# Designing a minibinder against a hemerythrin domain-containing protein

The target is a hemerythrin domain-containing protein from Streptosporangiaceae.

Target sequence: MADDLQRALAVGNELIAIHARFRDQLATLRAQAAGHPPQLDMDLKTHCLTFCEALHEHHQGEDHIGFPLLEQHFPTLRPVLEKLRDEHVVVARIYHDLTEALRREDLRQLRADLDRLTAELESHFDYEEEQLVAALNQLPGPA

Starting binder sequence: NREEIEEMIEIYLYDLKLLIIFFYNYNYINPDDEDELDEVYEIFEKKIKRFIERIEELLEEIN

Co-folded model of the target and the binder:
Amino acid sequence: MADDLQRALAVGNELIAIHARFRDQLATLRAQAAGHPPQLDMDLKTHCLTFCEALHEHHQGEDHIGFPLLEQHFPTLRPVLEKLRDEHVVVARIYHDLTEALRREDLRQLRADLDRLTAELESHFDYEEEQLVAALNQLPGPA
Amino acid sequence: NREEIEEMIEIYLYDLKLLIIFFYNYNYINPDDEDELDEVYEIFEKKIKRFIERIEELLEEIN
Repeated sequence: MADDLQRALAVGNELIAIHARFRDQLATLRAQAAGHPPQLDMDLKTHCLTFCEALHEHHQGEDHIGFPLLEQHFPTLRPVLEKLRDEHVVVARIYHDLTEALRREDLRQLRADLDRLTAELESHFDYEEEQLVAALNQLPGPA
Repeated sequence: NREEIEEMIEIYLYDLKLLIIFFYNYNYINPDDEDELDEVYEIFEKKIKRFIERIEELLEEIN
């Protein structure tokens, strides 16, 4: 019992941990864009693109593996998971806009898109953690 | 810069860890459903390969 509970809490903690890393990197990107000279440099562009790609892969893993697992084990979560998938679409539209701003080297638009992404991701991560951590802590595997 | 690349590698590693945990739990739930497990294995294998490729690309950028 205690060992299973400890492992279940570790699964919920892993979700929180990956989200914290995304939050930290997004804050770093915003600071870099805010303090950046008028011209966009390659380090900022590369960091932004890598972040967007990592975020895309994270949500793809949730949509195709994590959320189906949770729905199968906890069918009552289906409406929550559908809302989370819808939020992934909204987030994806923002980072596509951000990558377009990078291609055009439009620093003003990049800053605006980073602000939009921050607001959306903070709300999304908060909701996801609120709704899913308890379920993740109940998964029966060795976690 | 190197620190930024290392942090992005950490993100991929943490995300990969989470995927492995999800896959392992999937096996607990469906140990005898071979068709369902084969489908999930294909998805998981593709994701693992993709994550490894991204990590390798980032490691090359450090060097």

All structures and binding effects described here are computed predictions, not laboratory measurements.

## Arg50Thr and Arg54Glu

With Arg50Thr and Arg54Glu, the candidate scores far below the starting binder, the initial reference. Binder Arg50 and Arg54 form salt bridges with target Glu57 and Glu53, respectively. Thr50 makes no stable contact, Glu54 puts a negative charge beside target Glu53, and the binder shifts. Charge repulsion plausibly contributes, though the two changes are not separated.

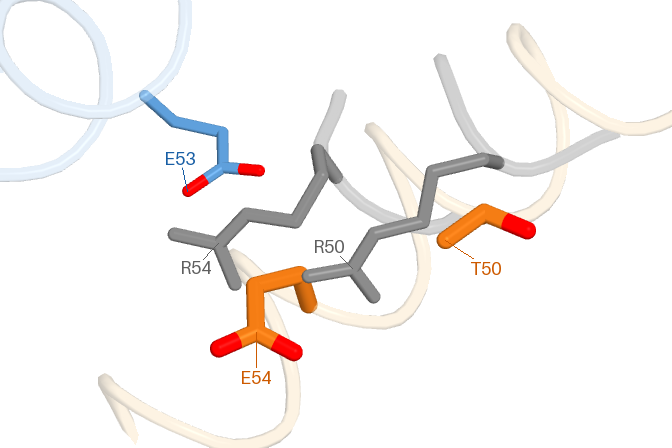
Arg54Glu and Arg50Thr near target Glu53, with the old binder laid onto the new pose; old side chains are gray, new ones orange and target residues blue. Dashes in these pictures mark polar contacts in a single prediction; a bond that most other predictions lack is treated as absent in the text.

## Phe22Thr and Glu36Met

Phe22Thr with Glu36Met leaves predicted binding essentially unchanged. Binder Phe22 rests against target Gly66, Leu69 and Leu136, whereas the smaller threonine only grazes that area. Met36 settles against target Gln72, and binder Tyr26 gains backbone hydrogen bonds to target Ile65 and Leu69, possibly compensating. Neither change is kept.

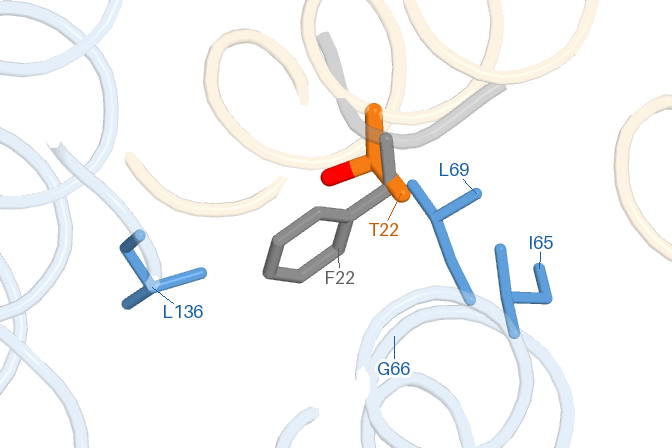
Phe22Thr beside target Ile65, Gly66, Leu69 and Leu136.

## Met8Asn and Tyr28Ser

Combining Met8Asn and Tyr28Ser is expected to reduce affinity sharply. Binder Met8 lies across target His47, Thr50 and Phe51, a surface suited to a long, flexible hydrophobic chain; the short, polar asparagine retains only Thr50. Ser28 also gives up the tyrosine's contacts with target Gly141 and Pro142. The starting binder remains the reference.

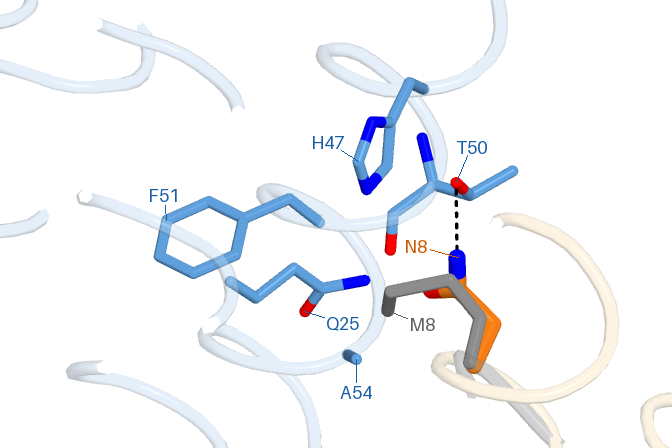
Met8Asn among target Gln25, His47, Thr50, Phe51 and Ala54.

## Glu4Leu and Glu36Arg

The candidate carrying Glu4Leu and Glu36Arg scores level with the reference and is set aside. Binder Leu4 still touches target His47 but cannot make the glutamate's hydrogen bond to target Gln32. Binder Glu36 only brushes target Gln72, and arginine finds no lasting partner. Neither glutamate appears essential.

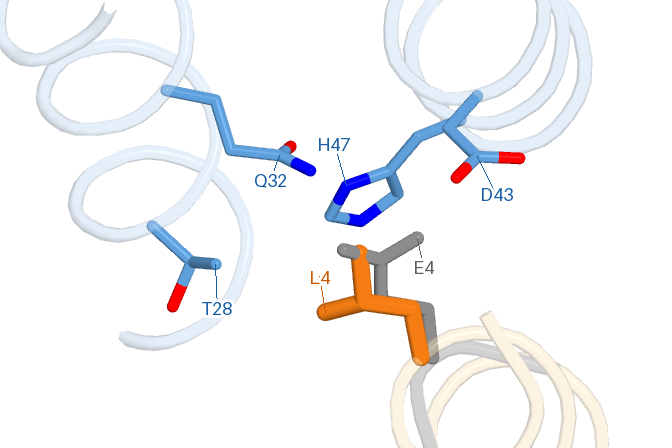
Glu4Leu with target Thr28, Gln32, Asp43 and His47.

## Ile11Ala and Lys47His

Ile11Ala plus Lys47His underperforms badly in silico. Binder Ile11 fits against target Arg21, Phe22 and Gln25, which alanine is too small to cover. Binder His47 touches target Gln60, replacing the lysine's salt bridge and backbone hydrogen bond to target Glu57. The lost hydrophobic packing is a plausible cause, but this pair cannot establish it.

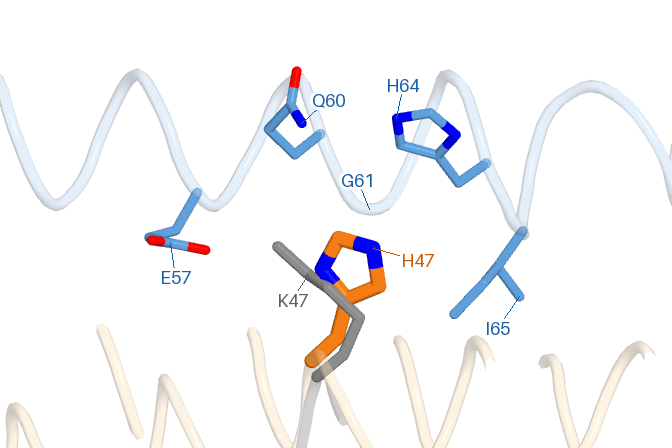
Lys47His near target Glu57, Gln60, Gly61, His64 and Ile65.

## Asp15Lys and Ile21Ala

Asp15Lys and Ile21Ala together are predicted to diminish binding severely, and the complex cannot be modelled with confidence. In the reference, binder Asp15 touches target Ile18 and hydrogen-bonds to target His58, while binder Ile21 meets target Val11, Glu14 and Ala143. A long cation may fit the first site poorly, and alanine may underfill the second, but no reliable new contacts are available to check this.

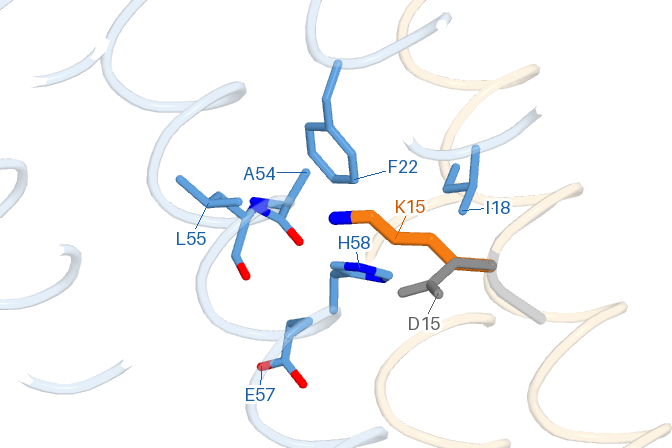
Asp15Lys laid onto the earlier design's pose, near target Ile18, Phe22, Ala54, Glu57 and His58.

## Glu10Gln and Tyr14Arg

Glu10Gln paired with Tyr14Arg makes little difference to expected affinity. Binder Gln10 keeps contact with target Arg21 but loses the salt bridge. At binder position 14, where tyrosine lies against target Ala17 and Arg21, arginine pairs with target Glu14 while approaching the like-charged Arg21. Gains and losses may cancel, and the reference stands.

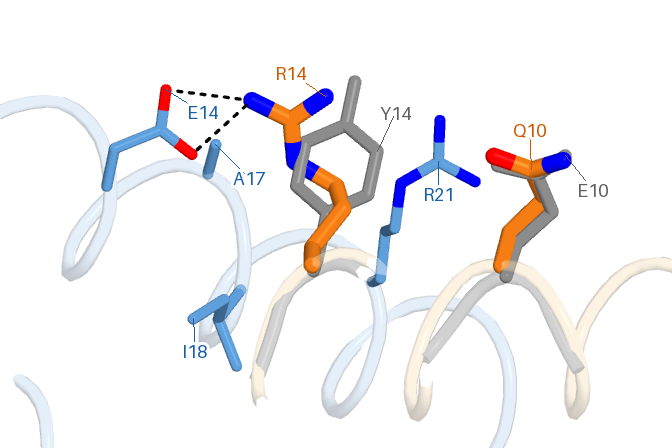
Tyr14Arg and Glu10Gln facing target Glu14, Ala17, Ile18 and Arg21.

## Glu4Asn and Glu7Lys

With Glu4Asn and Glu7Lys, the candidate outperforms the starting binder in silico and becomes the reference. Binder Asn4 stays against target His47, without the hydrogen bond to Gln32, and binder Lys7 touches target Gln25 as the glutamate does. These contacts do not explain the gain. Making the binder less negative may suit an acidic target, though that is only an inference.

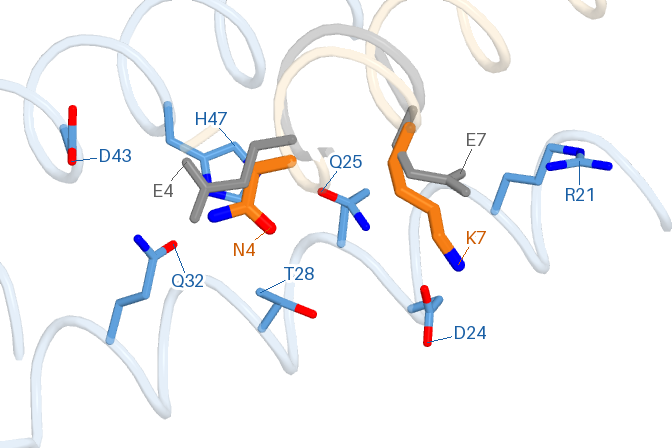
Glu4Asn and Glu7Lys near target Arg21, Gln25, Gln32 and His47.

## Lys17Glu and Leu18Glu

Introducing Lys17Glu and Leu18Glu gives a candidate that scores below the new reference. Binder Lys17 forms a salt bridge with target Glu14, so glutamate turns an attraction into a likely repulsion. At binder position 18, a lightly engaged leucine gives way to a charged group against hydrophobic target Ile18. Either mismatch could contribute, and both changes are dropped.

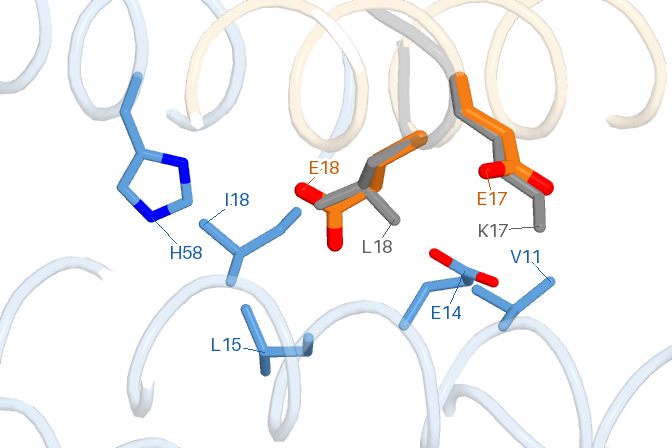
Leu18Glu and Lys17Glu beside target Val11, Glu14, Leu15, Ile18 and His58.

## Leu19Met and Arg50Ile

Leu19Met with Arg50Ile performs on a par with the reference in silico and is not adopted. Binder Met19 preserves the leucine's contact with target Gly61. Binder Ile50 loses salt bridges to target Glu53 and Glu57 but still leans on Glu57. A positive charge at position 50 thus seems dispensable, pointing to Glu54 or the threonine's missing contact in the earlier Arg50Thr and Arg54Glu candidate.

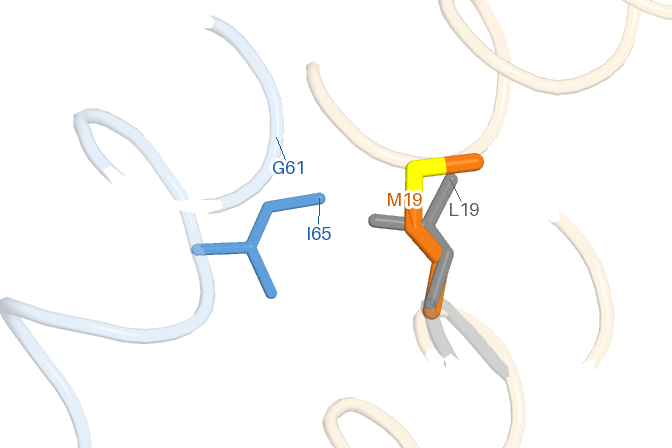
Leu19Met next to target Gly61 and Ile65.

## Asp15Asn and Lys47Arg

For Asp15Asn and Lys47Arg, predicted binding holds steady, so the reference is retained. Binder Asn15 keeps the aspartate's contact with target Ile18 and hydrogen bond to His58, adding another to the backbone of target Ala54. Binder Arg47 maintains the salt bridge to target Glu57. Position 15 appears to need compact hydrogen-bonding geometry more than negative charge.

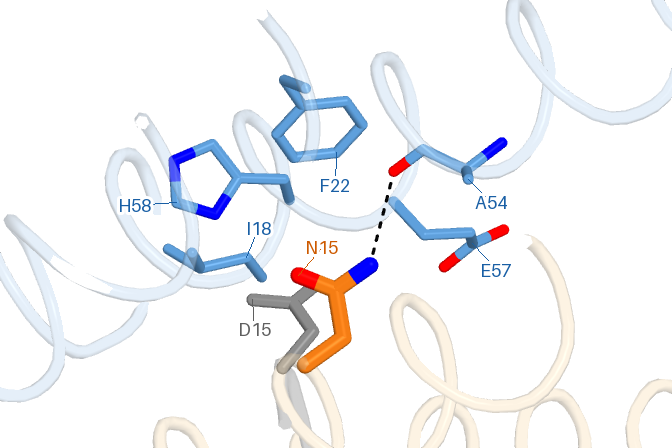
Asp15Asn among target Ile18, Phe22, Ala54, Glu57 and His58.

## Tyr26Arg and Tyr28Leu

The Tyr26Arg and Tyr28Leu pair is expected to reduce affinity substantially. Binder Tyr26 rests on target Leu69 and binder Tyr28 on target Pro140; neither replacement holds a contact, and the binder moves. Arginine is probably a poor substitute for an aromatic ring against leucine, although its effect is not isolated.

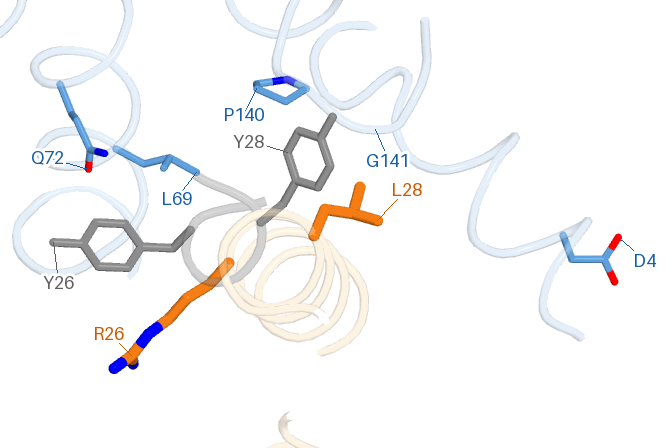
Tyr26Arg and Tyr28Leu near target Leu69, Gln72, Pro140 and Gly141.

## Glu10Asn and Leu58Val

Glu10Asn alongside Leu58Val scores well below the reference. Both shorten a binder side chain: Asn10 hardly reaches target Arg21, losing the salt bridge, and Val58 no longer reaches target Thr50. Because the Glu10Gln candidate tolerates losing that bridge, reduced reach at one or both positions is a likelier explanation than charge alone.

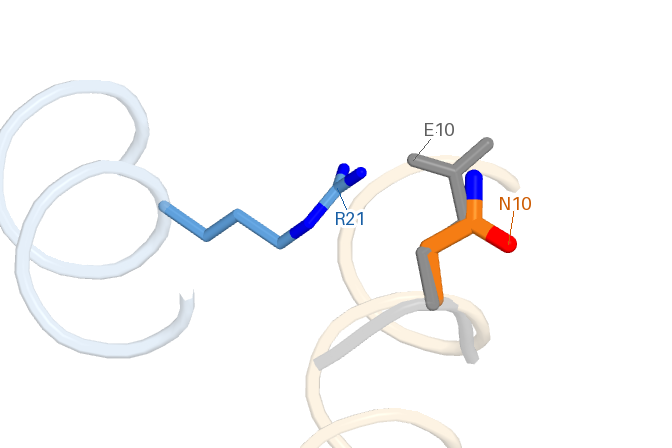
Glu10Asn opposite target Arg21.

## Tyr12Gln and Phe22Tyr

Together, Tyr12Gln and Phe22Tyr are predicted to diminish binding greatly. Binder Tyr12 lies against target Ala54 and hydrogen-bonds to its backbone, while glutamine only skims it. Binder Tyr22 keeps target Gly66 and Leu69, trading Leu136 for Val11 and Ile65. Since position 22 stays engaged, suspicion falls on position 12, though the added hydroxyl at 22 could also be costly.

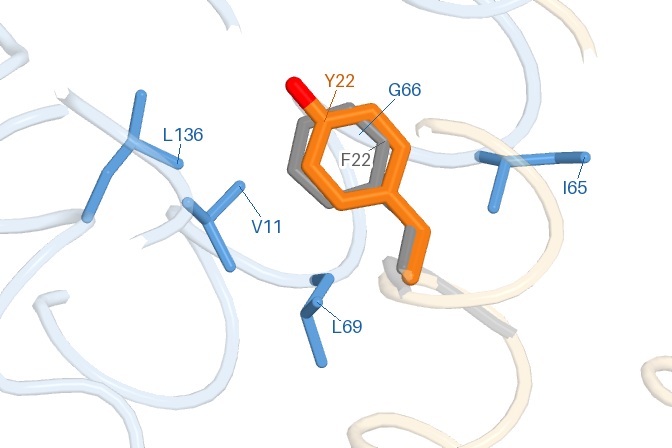
Phe22Tyr amid target Val11, Ile65, Gly66, Leu69 and Leu136.

## Met8Arg and Phe44Gly

A candidate with Met8Arg and Phe44Gly underperforms by a wide margin in silico. Binder Arg8 retains target His47 and Thr50 but, like asparagine, loses Phe51, again suggesting a hydrophobic preference. Binder position 44 only grazes target Ile65 before and after, yet glycine could destabilize the binder's second helix. Neither change is carried forward.

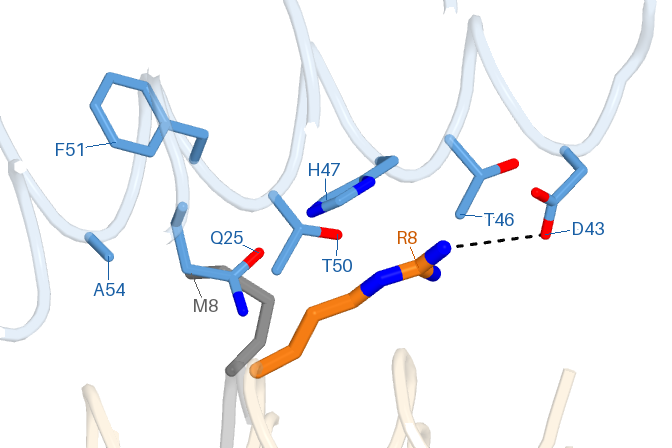
Met8Arg near target Gln25, His47, Thr50 and Phe51.

## Leu19Tyr and Ile21Phe

Leu19Tyr combined with Ile21Phe is expected to reduce affinity. Binder Tyr19 adds target Ile65 to the existing Gly61 contact, and binder Phe21 adds target Glu14 to Val11. These extra contacts do not account for the decline; the rings may simply be too bulky. The reference keeps leucine and isoleucine.

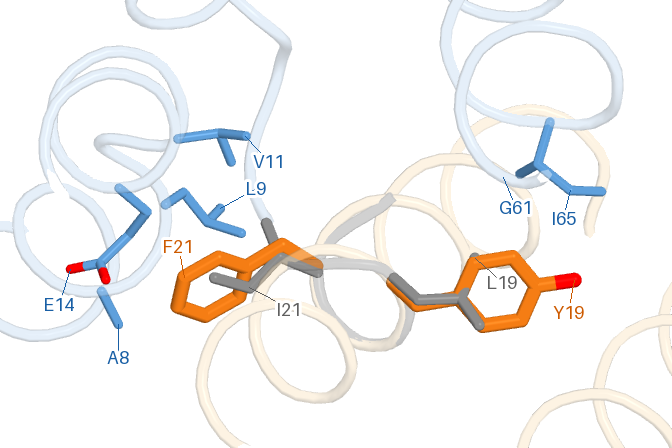
Ile21Phe and Leu19Tyr with target Val11, Glu14, Gly61 and Ile65.

## Ile43His and Lys47Ser

Ile43His and Lys47Ser are jointly predicted to boost binding, and both enter the reference. Binder Ile43 touches only target Ile65, whereas histidine spans Gln60, His64 and Ile65. Binder Ser47 gives up the salt bridge and backbone hydrogen bond to target Glu57. The histidine's broader coverage may outweigh that loss. The lysine is evidently dispensable here, which strengthens the case against Ile11Ala in the candidate it shares with Lys47His.

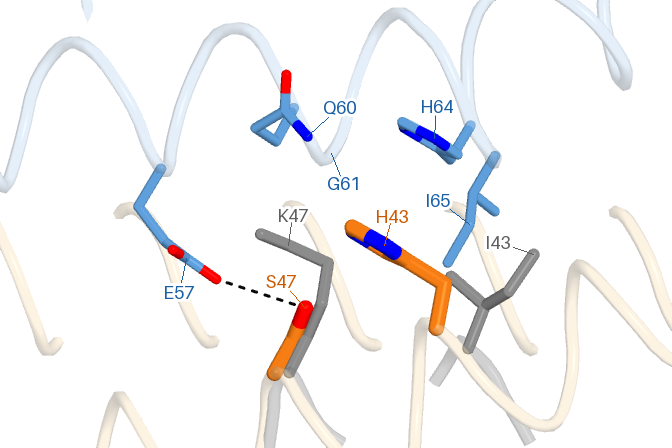
Ile43His and Lys47Ser along target Glu57, Gln60, Gly61, His64 and Ile65.

## Asn25Leu and Tyr28Ser

Adding Asn25Leu and Tyr28Ser yields a candidate that scores above the reference and replaces it. Binder Asn25 touches target Leu69; leucine engages both Leu69 and Leu139, a natural hydrophobic match and the likely source of the gain. Binder Ser28 loses the tyrosine's contact with target Pro140. Its acceptance here suggests that Met8Asn drives the loss in the earlier Tyr28Ser candidate, although the backgrounds differ.

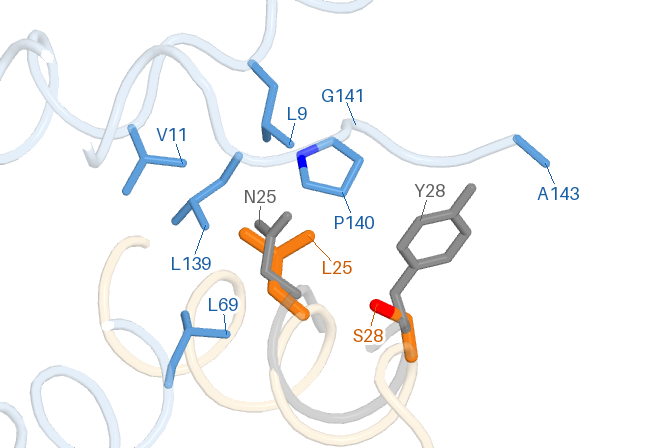
Asn25Leu and Tyr28Ser near target Val11, Leu69, Leu139 and Pro140.

## Tyr14Ser and Phe51Gln

Tyr14Ser with Phe51Gln has no appreciable effect on predicted binding, and neither is retained. Binder Ser14 keeps the tyrosine's contact with target Arg21, adds a hydrogen bond to it and touches target Ile18. Binder Gln51 lies against target Glu57 as phenylalanine does. Neither position appears to require a ring.

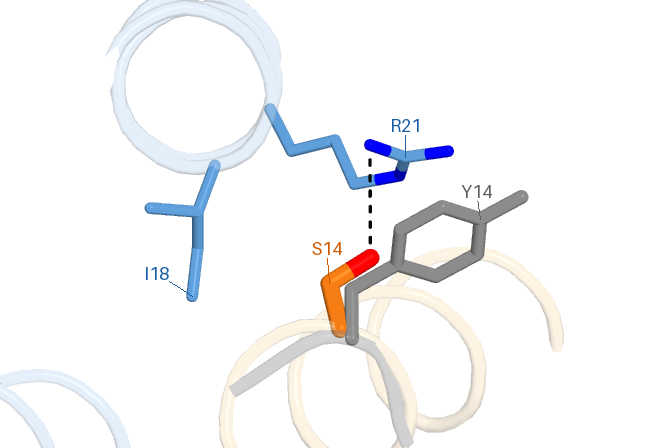
Tyr14Ser beside target Ile18 and Arg21.

## The final design

The best design overall carries Glu4Asn, Glu7Lys, Asn25Leu, Tyr28Ser, Ile43His and Lys47Ser. It scores far above the starting binder, and its interface is predicted with confidence.

Final binder sequence: NRENIEKMIEIYLYDLKLLIIFFYLYNSINPDDEDELDEVYEHFEKSIKRFIERIEELLEEIN

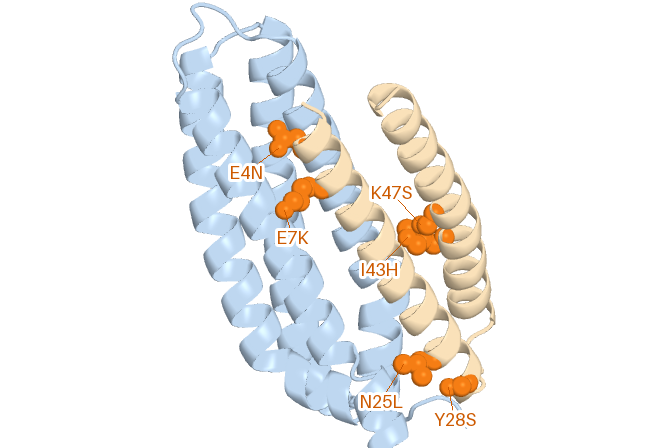
The whole final complex, with the target pale blue, the binder pale orange and side chains that differ from the start as orange spheres.

## What this target wants from a binder

The predictions favor an interface carried mainly by the binder's first helix, though paired changes make each assignment an inference. Binder position 8 suits methionine against target His47, Thr50 and Phe51, and position 11 suits isoleucine against target Ile18, Arg21, Phe22 and Gln25. Binder Tyr12 supplies a ring and a backbone hydrogen bond at target Ala54, while position 15 takes a compact aspartate or asparagine facing target His58. Further along, binder Leu25 meets target Leu69 and Leu139, with Tyr26 alongside. On the second helix, the favored residues are His43, against target Gln60, His64 and Ile65, and Leu58, reaching target Thr50.

The modelled charge preferences are local: binder Lys17 opposite target Glu14, and binder Arg54 opposite target Glu53. Asn4 and Lys7 are favored as a pair, while binder positions 14, 28, 36 and 51 appear permissive.

The predictions argue against glutamate at binder positions 17, 18 or 54, polar replacements for Met8, lysine at 15 and arginine at 26. They also disfavor shrinking Ile11, Tyr12 or Leu58, placing glycine at 44, and adding rings at both 19 and 21. Well-fitted packing appears to matter more than keeping every salt bridge.